Biochemist: How does a small protein cover a greasy patch without stranding the charges and backbone polar groups around it? That is the problem at this site, on a short-chain dehydrogenase/reductase family oxidoreductase from leotiomyceta.

The target is MVRRQMIAAAQGGRIVLVASISGHRVNFPQPQVAYNVSKAAVLHMRSSLAAEWTRYGIRVNSISPGYMDTPLNEGEDLEAWRQVWAERNPMRRMGSPQELTGPVVFLCSDIGGSYVNGADIVVDGGGLVF

The starting minibinder is MIIYIYIDPEDGLLHNILYDPDTGEQNTVIIPNKKPVTRERFKAVVAFMKALFPFAKPPVKAELRDSDDNLLDTLTAEEIKELN

Folding the sequences together gives this model.
């Protein structure tokens, strides 16, 4: 019973899906159509689960990170793109993974987040609006 | 595919990662850490990840780790296939 196990695992819970700004907008300069489509699907899954699982007391939200400065993003193959990403961002830098902690904790909180369901928090330094 | 489940030391939440080592793609789902993380809860979370990503390649293992990165439990591919 996959559905029953899903509900049991998340019972009375708070779910945060990790999407991406790539689910909202096409990237520059790198092509990545499959990744973009997969992250758009995560955003739609958030919306579907948020609506369908409220009857079980489960809130479902997402975060959409922008470009994060991690060791995985520091290879020489990516250096030119990292410069473009930072230069095109309103804050003139990439984010750090630690900057995702606050939004995630908020979305899981019953104190601050009790009426937040089906939301996506974009954590991208304003990249999407620029 | 590999499933990593760990308690993140910065937020104290259960991070559940479906990782493809061939492509480097990952999908992460974060949920509250309801203690204790028993073997039964670990199995339920793995089944949950399978259900959320039905088009992903079948996982070959799952690992549960604590906030100090100590390995607490594992499931083999065979055990994961038996979860429903």
């Amino acid at each position: 019973m996959v559905r029953r196990q899903m509900i049991a695992a998340a019972q009375g819970g708070r779910i945060v899906l990790v999407a991406s700004i790539s689910g909202h907008r096409v990237n520059f300069p790198q092509p990545q159509v499959a990744y973009n489509v997969s992250k758009a699907a995560v955003l739609h899954m958030r919306s579907s689960l948020a609506a369908e699982w409220t009857r079980y007391g489960i809130r479902v939200n997402s975060i959409s990170p922008g470009y994060m400065d991690t060791p995985l993003n520091e290879g020489e193959d990516l250096e030119a793109w990292r410069q473009v990403w930072a230069e095109r961002n309103p804050m003139r830098r990439m984010g750090s993974p630690q900057e995702l902690t606050g939004p995630v904790v908020f979305l899981c909180s019953d104190i601050g987040g009790s009426y937040v369901n089906g939301a996506d928090i974009v954590v991208d330094g304003g990249g999407l609006v620029f | 595919m590999i499933i990593y489940i760990y308690i993140d030391p910065e937020d104290g939440l259960l991070h559940n990662i479906l990782y493809d080592p061939d492509t480097g793609e990952q999908n992460t789902v974060i949920i509250p850490n309801k203690k204790p993380v028993t073997r039964e809860r670990f199995k339920a979370v793995v089944a949950f990840m399978k259900a959320l990503f039905p088009f992903a390649k079948p996982p070959v293992k799952a690992e549960l780790r604590d906030s100090d990165d100590n390995l607490l439990d594992t499931l083999t591919a065979e055990e994961i296939k038996e979860l429903n």

Structural biologist: The site combines largely hydrophobic strands with helices and loops bearing both apolar and basic side chains. All structures and outcomes here are computed estimates, and only experiments could confirm them. The starting design has no reliably predicted binding mode. Each variant is built on, and compared with, the best design so far, the incumbent.

Biochemist: What does A47S do, in the binder's first helix?

Structural biologist: The calculation is indifferent, so Ala47 stays. Serine adds a hydroxyl but finds no lasting partner on the target.

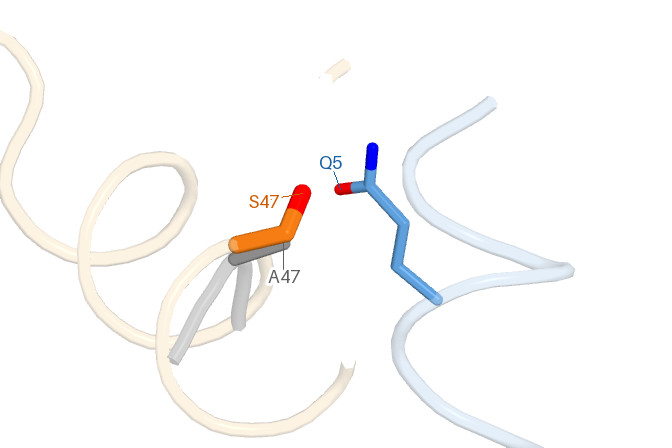
A47S near target Gln5, with the old side chain gray, the new one orange and target residues blue. Dashes in these pictures mark polar contacts in a single prediction; some don't hold up in repeat predictions, and the text doesn't count them.

Biochemist: And N84S, at the binder's C-terminus?

Structural biologist: It is neither favored nor disfavored. The smaller polar residue makes no consistent target contact, and Asn84 remains.

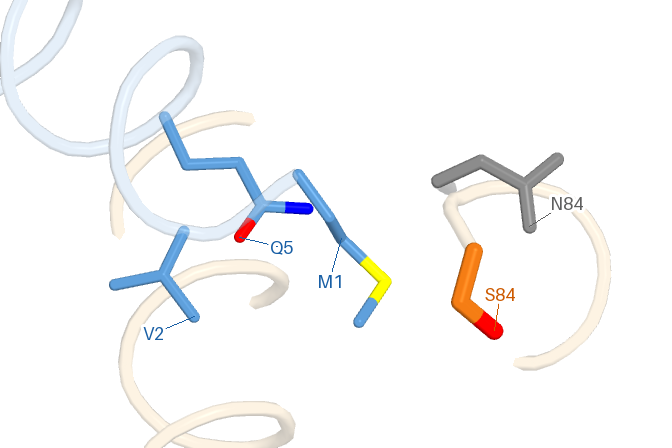
N84S with target Met1, Val2 and Gln5.

Biochemist: K34E reverses a charge in a binder loop. What happens?

Structural biologist: The calculation favors it, making this variant the incumbent. A binding mode emerges in which Glu34 forms a salt bridge with target Arg14. Lysine would repel that arginine, so complementary charge plausibly helps position the binder.

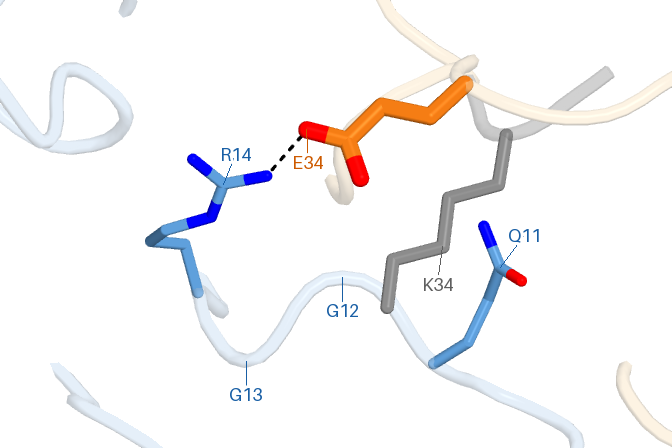
K34E with target Gln11, Gly12, Gly13 and Arg14.

Biochemist: What about T28E, in the binder's third strand?

Structural biologist: That is a draw, and Thr28 stays. Either residue packs against target Val18 and hydrogen-bonds to it backbone to backbone, an interaction needing no particular side chain. Binder Lys35 loses its contact with target Gln11 at no evident cost.

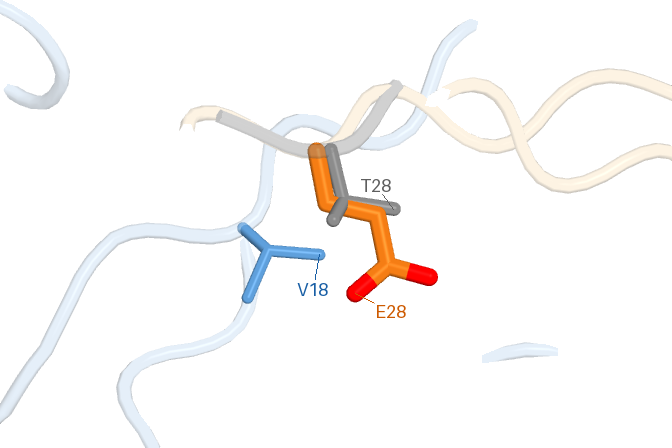
T28E beside target Val18.

Biochemist: How does E10Q+Q26V+I31V+E34Q fare?

Structural biologist: It is strongly disfavored and dropped, with no dependable pose left. In the incumbent, Glu10 grazes target Gln98 and Thr101, Gln26 hydrogen-bonds to the backbone at target Lys39, Ile31 rests on target Ile15, and Glu34 pairs with target Arg14. Neutralizing Glu34 and trimming Ile31 are plausible causes, but the replacements cannot be separated.

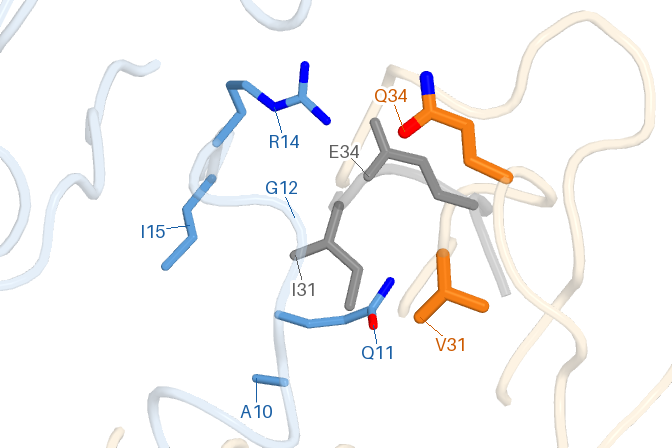
I31V and E34Q overlaid on the earlier pose, with target Ala10, Gln11, Gly12, Arg14 and Ile15.

Biochemist: And F48P, in the first helix?

Structural biologist: The calculation strongly disfavors it, and the pose becomes uncertain. Binder Phe48, which stays, packs against target Ile15 and Trp53. Proline removes that aromatic surface and lacks the amide hydrogen a helix needs, so both packing and fold may suffer.

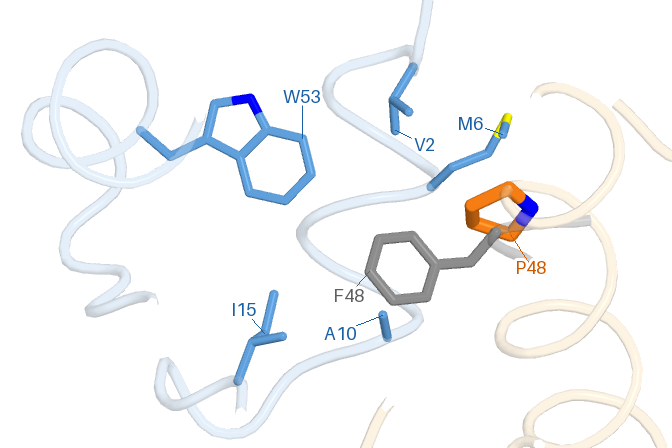
F48P overlaid on the earlier pose, with target Val2, Met6, Ala10, Ile15 and Trp53.

Biochemist: What comes of L13R+Q26A+I30M+F48H?

Structural biologist: This set is heavily disfavored and discarded, leaving no trustworthy pose. The incumbent's Leu13 touches target Cys108, while its Ile30 bonds to the backbone of target Val16 and covers Val18 and Val104. Gln26 and Phe48 are replaced too. Arginine and histidine probably suit apolar surfaces poorly, though no single replacement can be blamed.

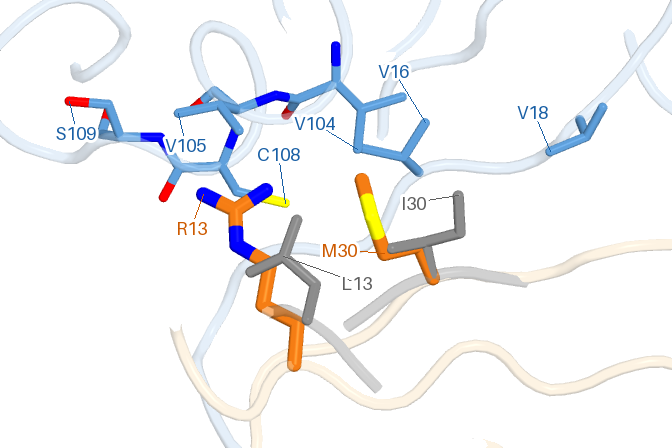
I30M and L13R overlaid on the earlier pose, with target Val16, Val18, Val104, Val105, Cys108 and Ser109.

Biochemist: P32G sits just past the binder's third strand. What is the result?

Structural biologist: It is favored and joins the incumbent. Proline only packs against target Arg14, whereas glycine makes a backbone-to-backbone hydrogen bond with it. Glycine's amide hydrogen and flexibility probably let the strand pairing extend. The gain comes despite binder Lys35 leaving target Gln11 and binder Phe48 leaving target Ile15.

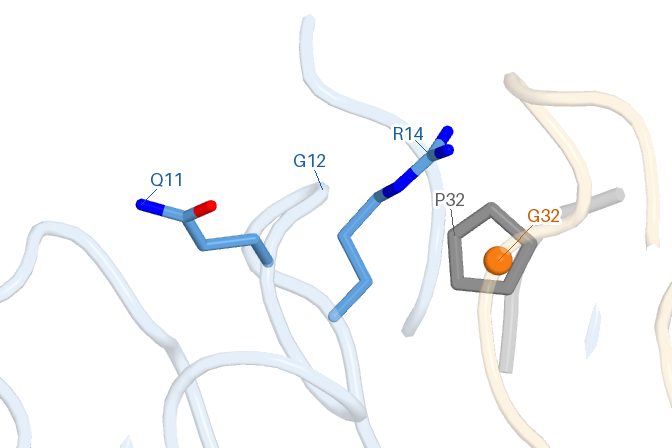
P32G with target Gln11, Gly12 and Arg14.

Biochemist: What about an acid in the first helix, A51D?

Structural biologist: The calculation favors it, so it carries forward. Alanine packs on target Met6, but aspartate has no persistent partner here. Binder Phe53 gains contact with target Val42, and binder Phe48 loses target Ala9. These shifts do not clearly explain the gain.

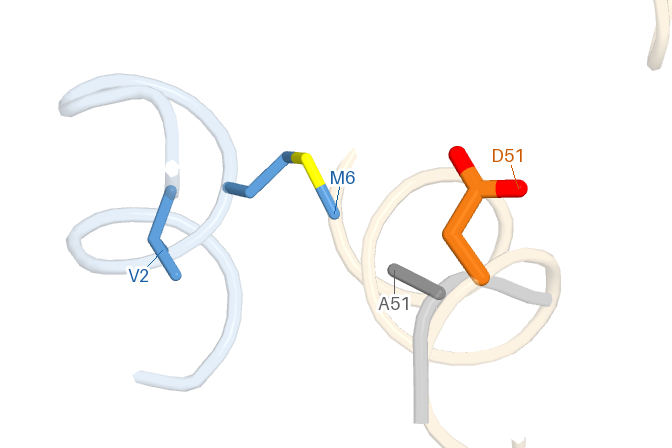
A51D with target Val2 and Met6.

Biochemist: And A44N, in the same helix?

Structural biologist: Strongly disfavored, so Ala44 stays. Its methyl fits against target Ala9, while asparagine merely brushes target Gln5, Ala8 and Ala9. Binder Phe48 regains Ala9, but binder Phe53 loses target Val42. A larger, polar group probably spoils a close fit between helices.

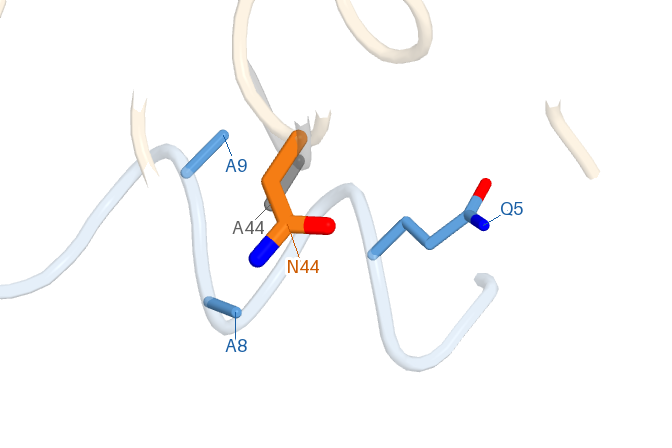
A44N with target Gln5, Ala8 and Ala9.

Biochemist: What does I31K do to the third strand?

Structural biologist: The calculation disfavors it sharply, and no convincing pose survives. Ile31, which is retained, only lightly touches target Arg14 and Ile15 at this stage. Lysine may bring unwelcome positive charge near that arginine, and it also gives up a branched side chain that suits strands.

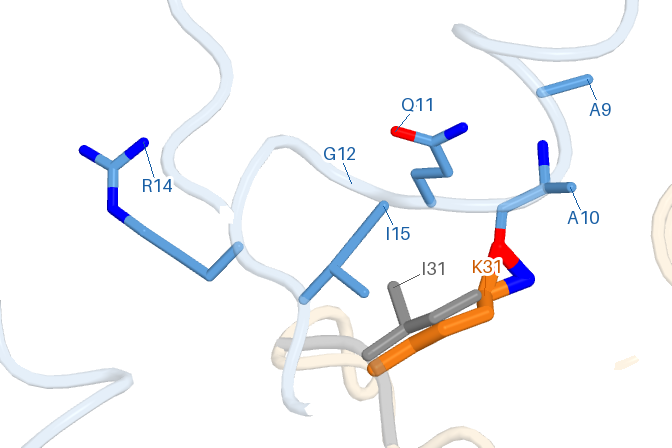
I31K with target Ala9, Ala10, Gln11, Gly12, Arg14 and Ile15.

Biochemist: And its neighbor, with the isomer swap I30L?

Structural biologist: That is strongly disfavored, and Ile30 stays. Leucine keeps the backbone bond to target Val16 and the packing on Val104, even adding side-chain contact with Val16 and Val18, while binder Phe53 loses target Val42. The contacts hardly account for so large a penalty; isoleucine's shape and strand preference may matter.

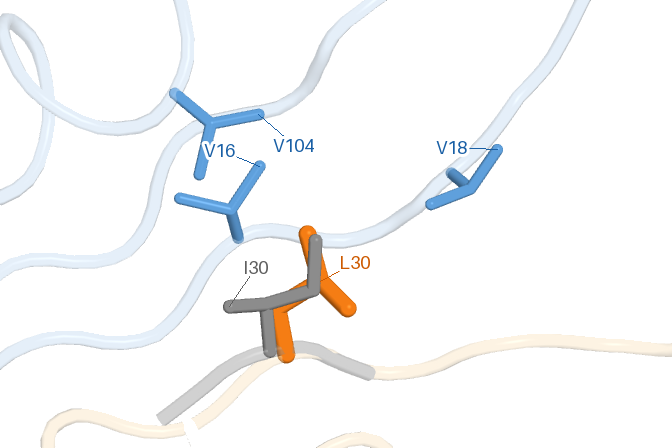
I30L with target Val16, Val18 and Val104.

Biochemist: How about Q26K, earlier in that strand?

Structural biologist: It is disfavored and left behind. Binder Gln26 now only skims target Lys39. Lysine gains a backbone hydrogen bond there, but binder Phe53 again loses target Val42. Bringing two lysines together could offset the new bond.

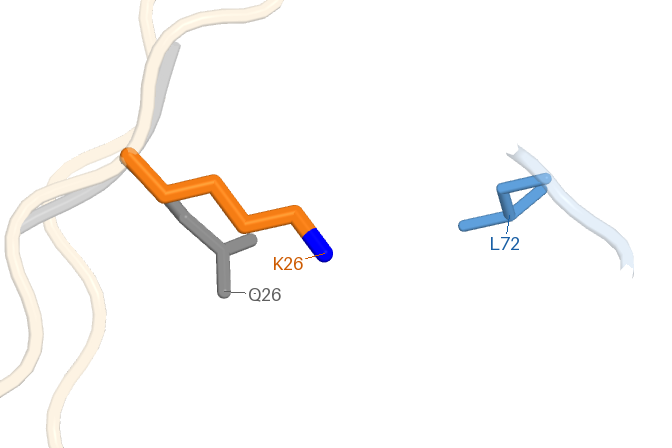
Q26K with target Leu72.

Biochemist: What is the verdict on N27Q+T28E+K50M+F55G?

Structural biologist: The calculation favors the set, which becomes the incumbent. Binder Asn27 only grazes target Lys39 and Val42, whereas the longer glutamine hydrogen-bonds to Lys39. Glu28 preserves threonine's contacts with target Val18. Neither Lys50 nor Met50 engages the target steadily, and Gly55 gives up phenylalanine's packing on target Ser38.

Elsewhere, binder Phe48 regains target Ala9 and binder Asp51 meets target Met6. Binder Phe53 loses target Val42 here too, so that contact seems dispensable. No single replacement can take the credit.

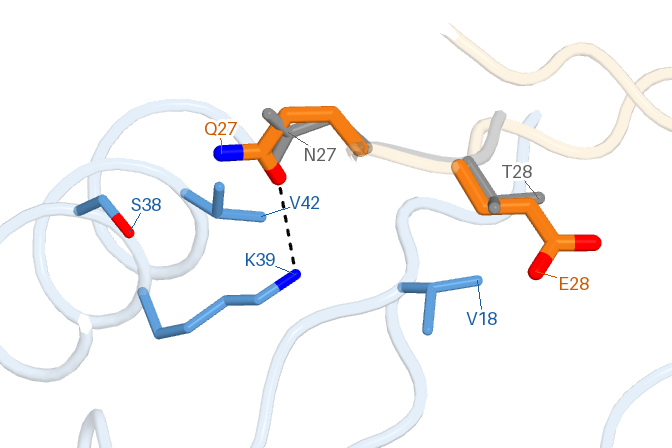
T28E and N27Q with target Val18, Ser38, Lys39 and Val42.

Biochemist: What of D68N, in a binder loop?

Structural biologist: The calculation shows no preference, and Asp68 remains. Neither residue makes lasting target contact, so this charge seems unimportant to the interface.

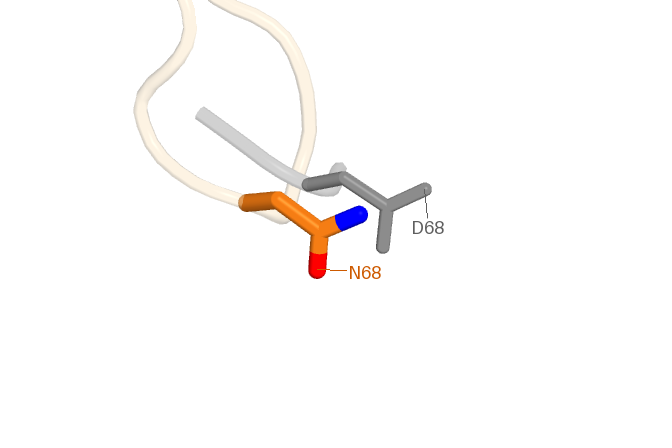
D68N, with no target residue close enough to draw.

Biochemist: And D11Y, in another binder loop?

Structural biologist: It comes out level, so Asp11 stays. Aspartate lightly touches target Thr101, Val104 and Val105, while tyrosine packs against Thr101 and Val105. Binder Leu13 meanwhile trades target Cys108 for Val104. The added aromatic packing brings no net predicted benefit.

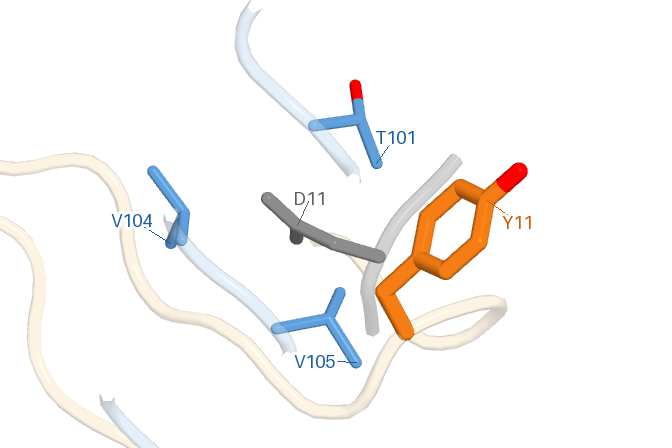
D11Y with target Thr101, Val104 and Val105.

Biochemist: What does D51R do in the first helix?

Structural biologist: It is strongly disfavored, and Asp51 is kept. In this incumbent, the aspartate packs against target Arg3 and Met6 and forms a salt bridge with Arg3. Arginine retains the packing but places positive charge beside positive charge, the likely cause of the penalty.

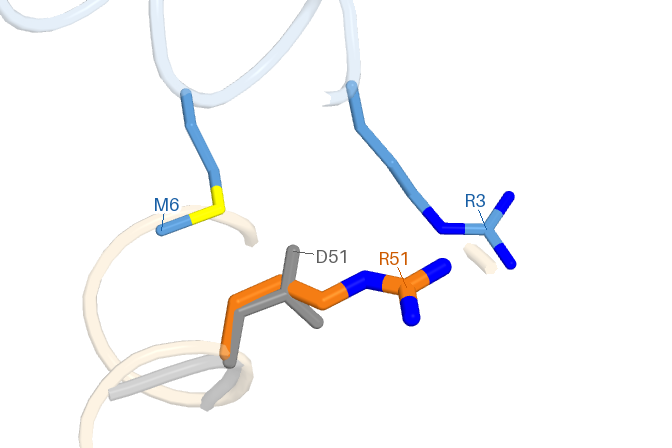
D51R with target Arg3 and Met6.

Biochemist: Which design is best overall?

Structural biologist: The one carrying N27Q+T28E+P32G+K34E+K50M+A51D+F55G. The calculation strongly favors it over the start, and its interface is confidently predicted.

Its sequence is MIIYIYIDPEDGLLHNILYDPDTGEQQEVIIGNEKPVTRERFKAVVAFMMDLFPGAKPPVKAELRDSDDNLLDTLTAEEIKELN

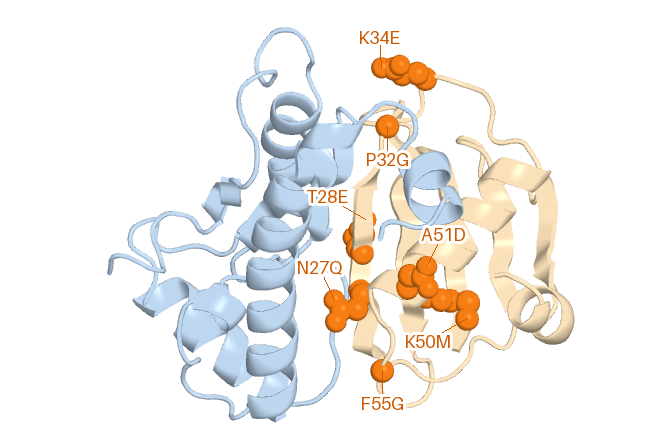
The final complex, with the target pale blue, the binder pale orange and side chains that differ from the start as orange spheres.

Biochemist: So what does this target want from a binder?

Structural biologist: The predictions favor backbone pairing along the target's strand, with binder Glu28, Ile30 and Gly32 bonding to target Val18, Val16 and Arg14. Position 28 accepts threonine or glutamate, position 30 prefers isoleucine even to leucine, and position 32 prefers glycine to proline. Hydrophobic side chains accompany the pairing: binder Val29 on target Leu17, Ile30 on Val18 and Val104, Ile31 on Ile15, and Leu13 on Cys108.

They also favor a close-fitting helix. Small Ala44 and Val45 meet target Ala9, while aromatic Phe48 covers target Met6, Ala9, Ile15 and Trp53. Binder Leu52 and Phe53 rest on target Met45.

At the rim, the calculation favors an acid at binder position 51, facing target Arg3, and accommodates Gln27 bonding to target Lys39. Glu34 is favored early, although its salt bridge is not among the final contacts. The predictions argue against positive charge at binder positions 26, 31 and 51, a larger polar residue at 44, and proline at 48.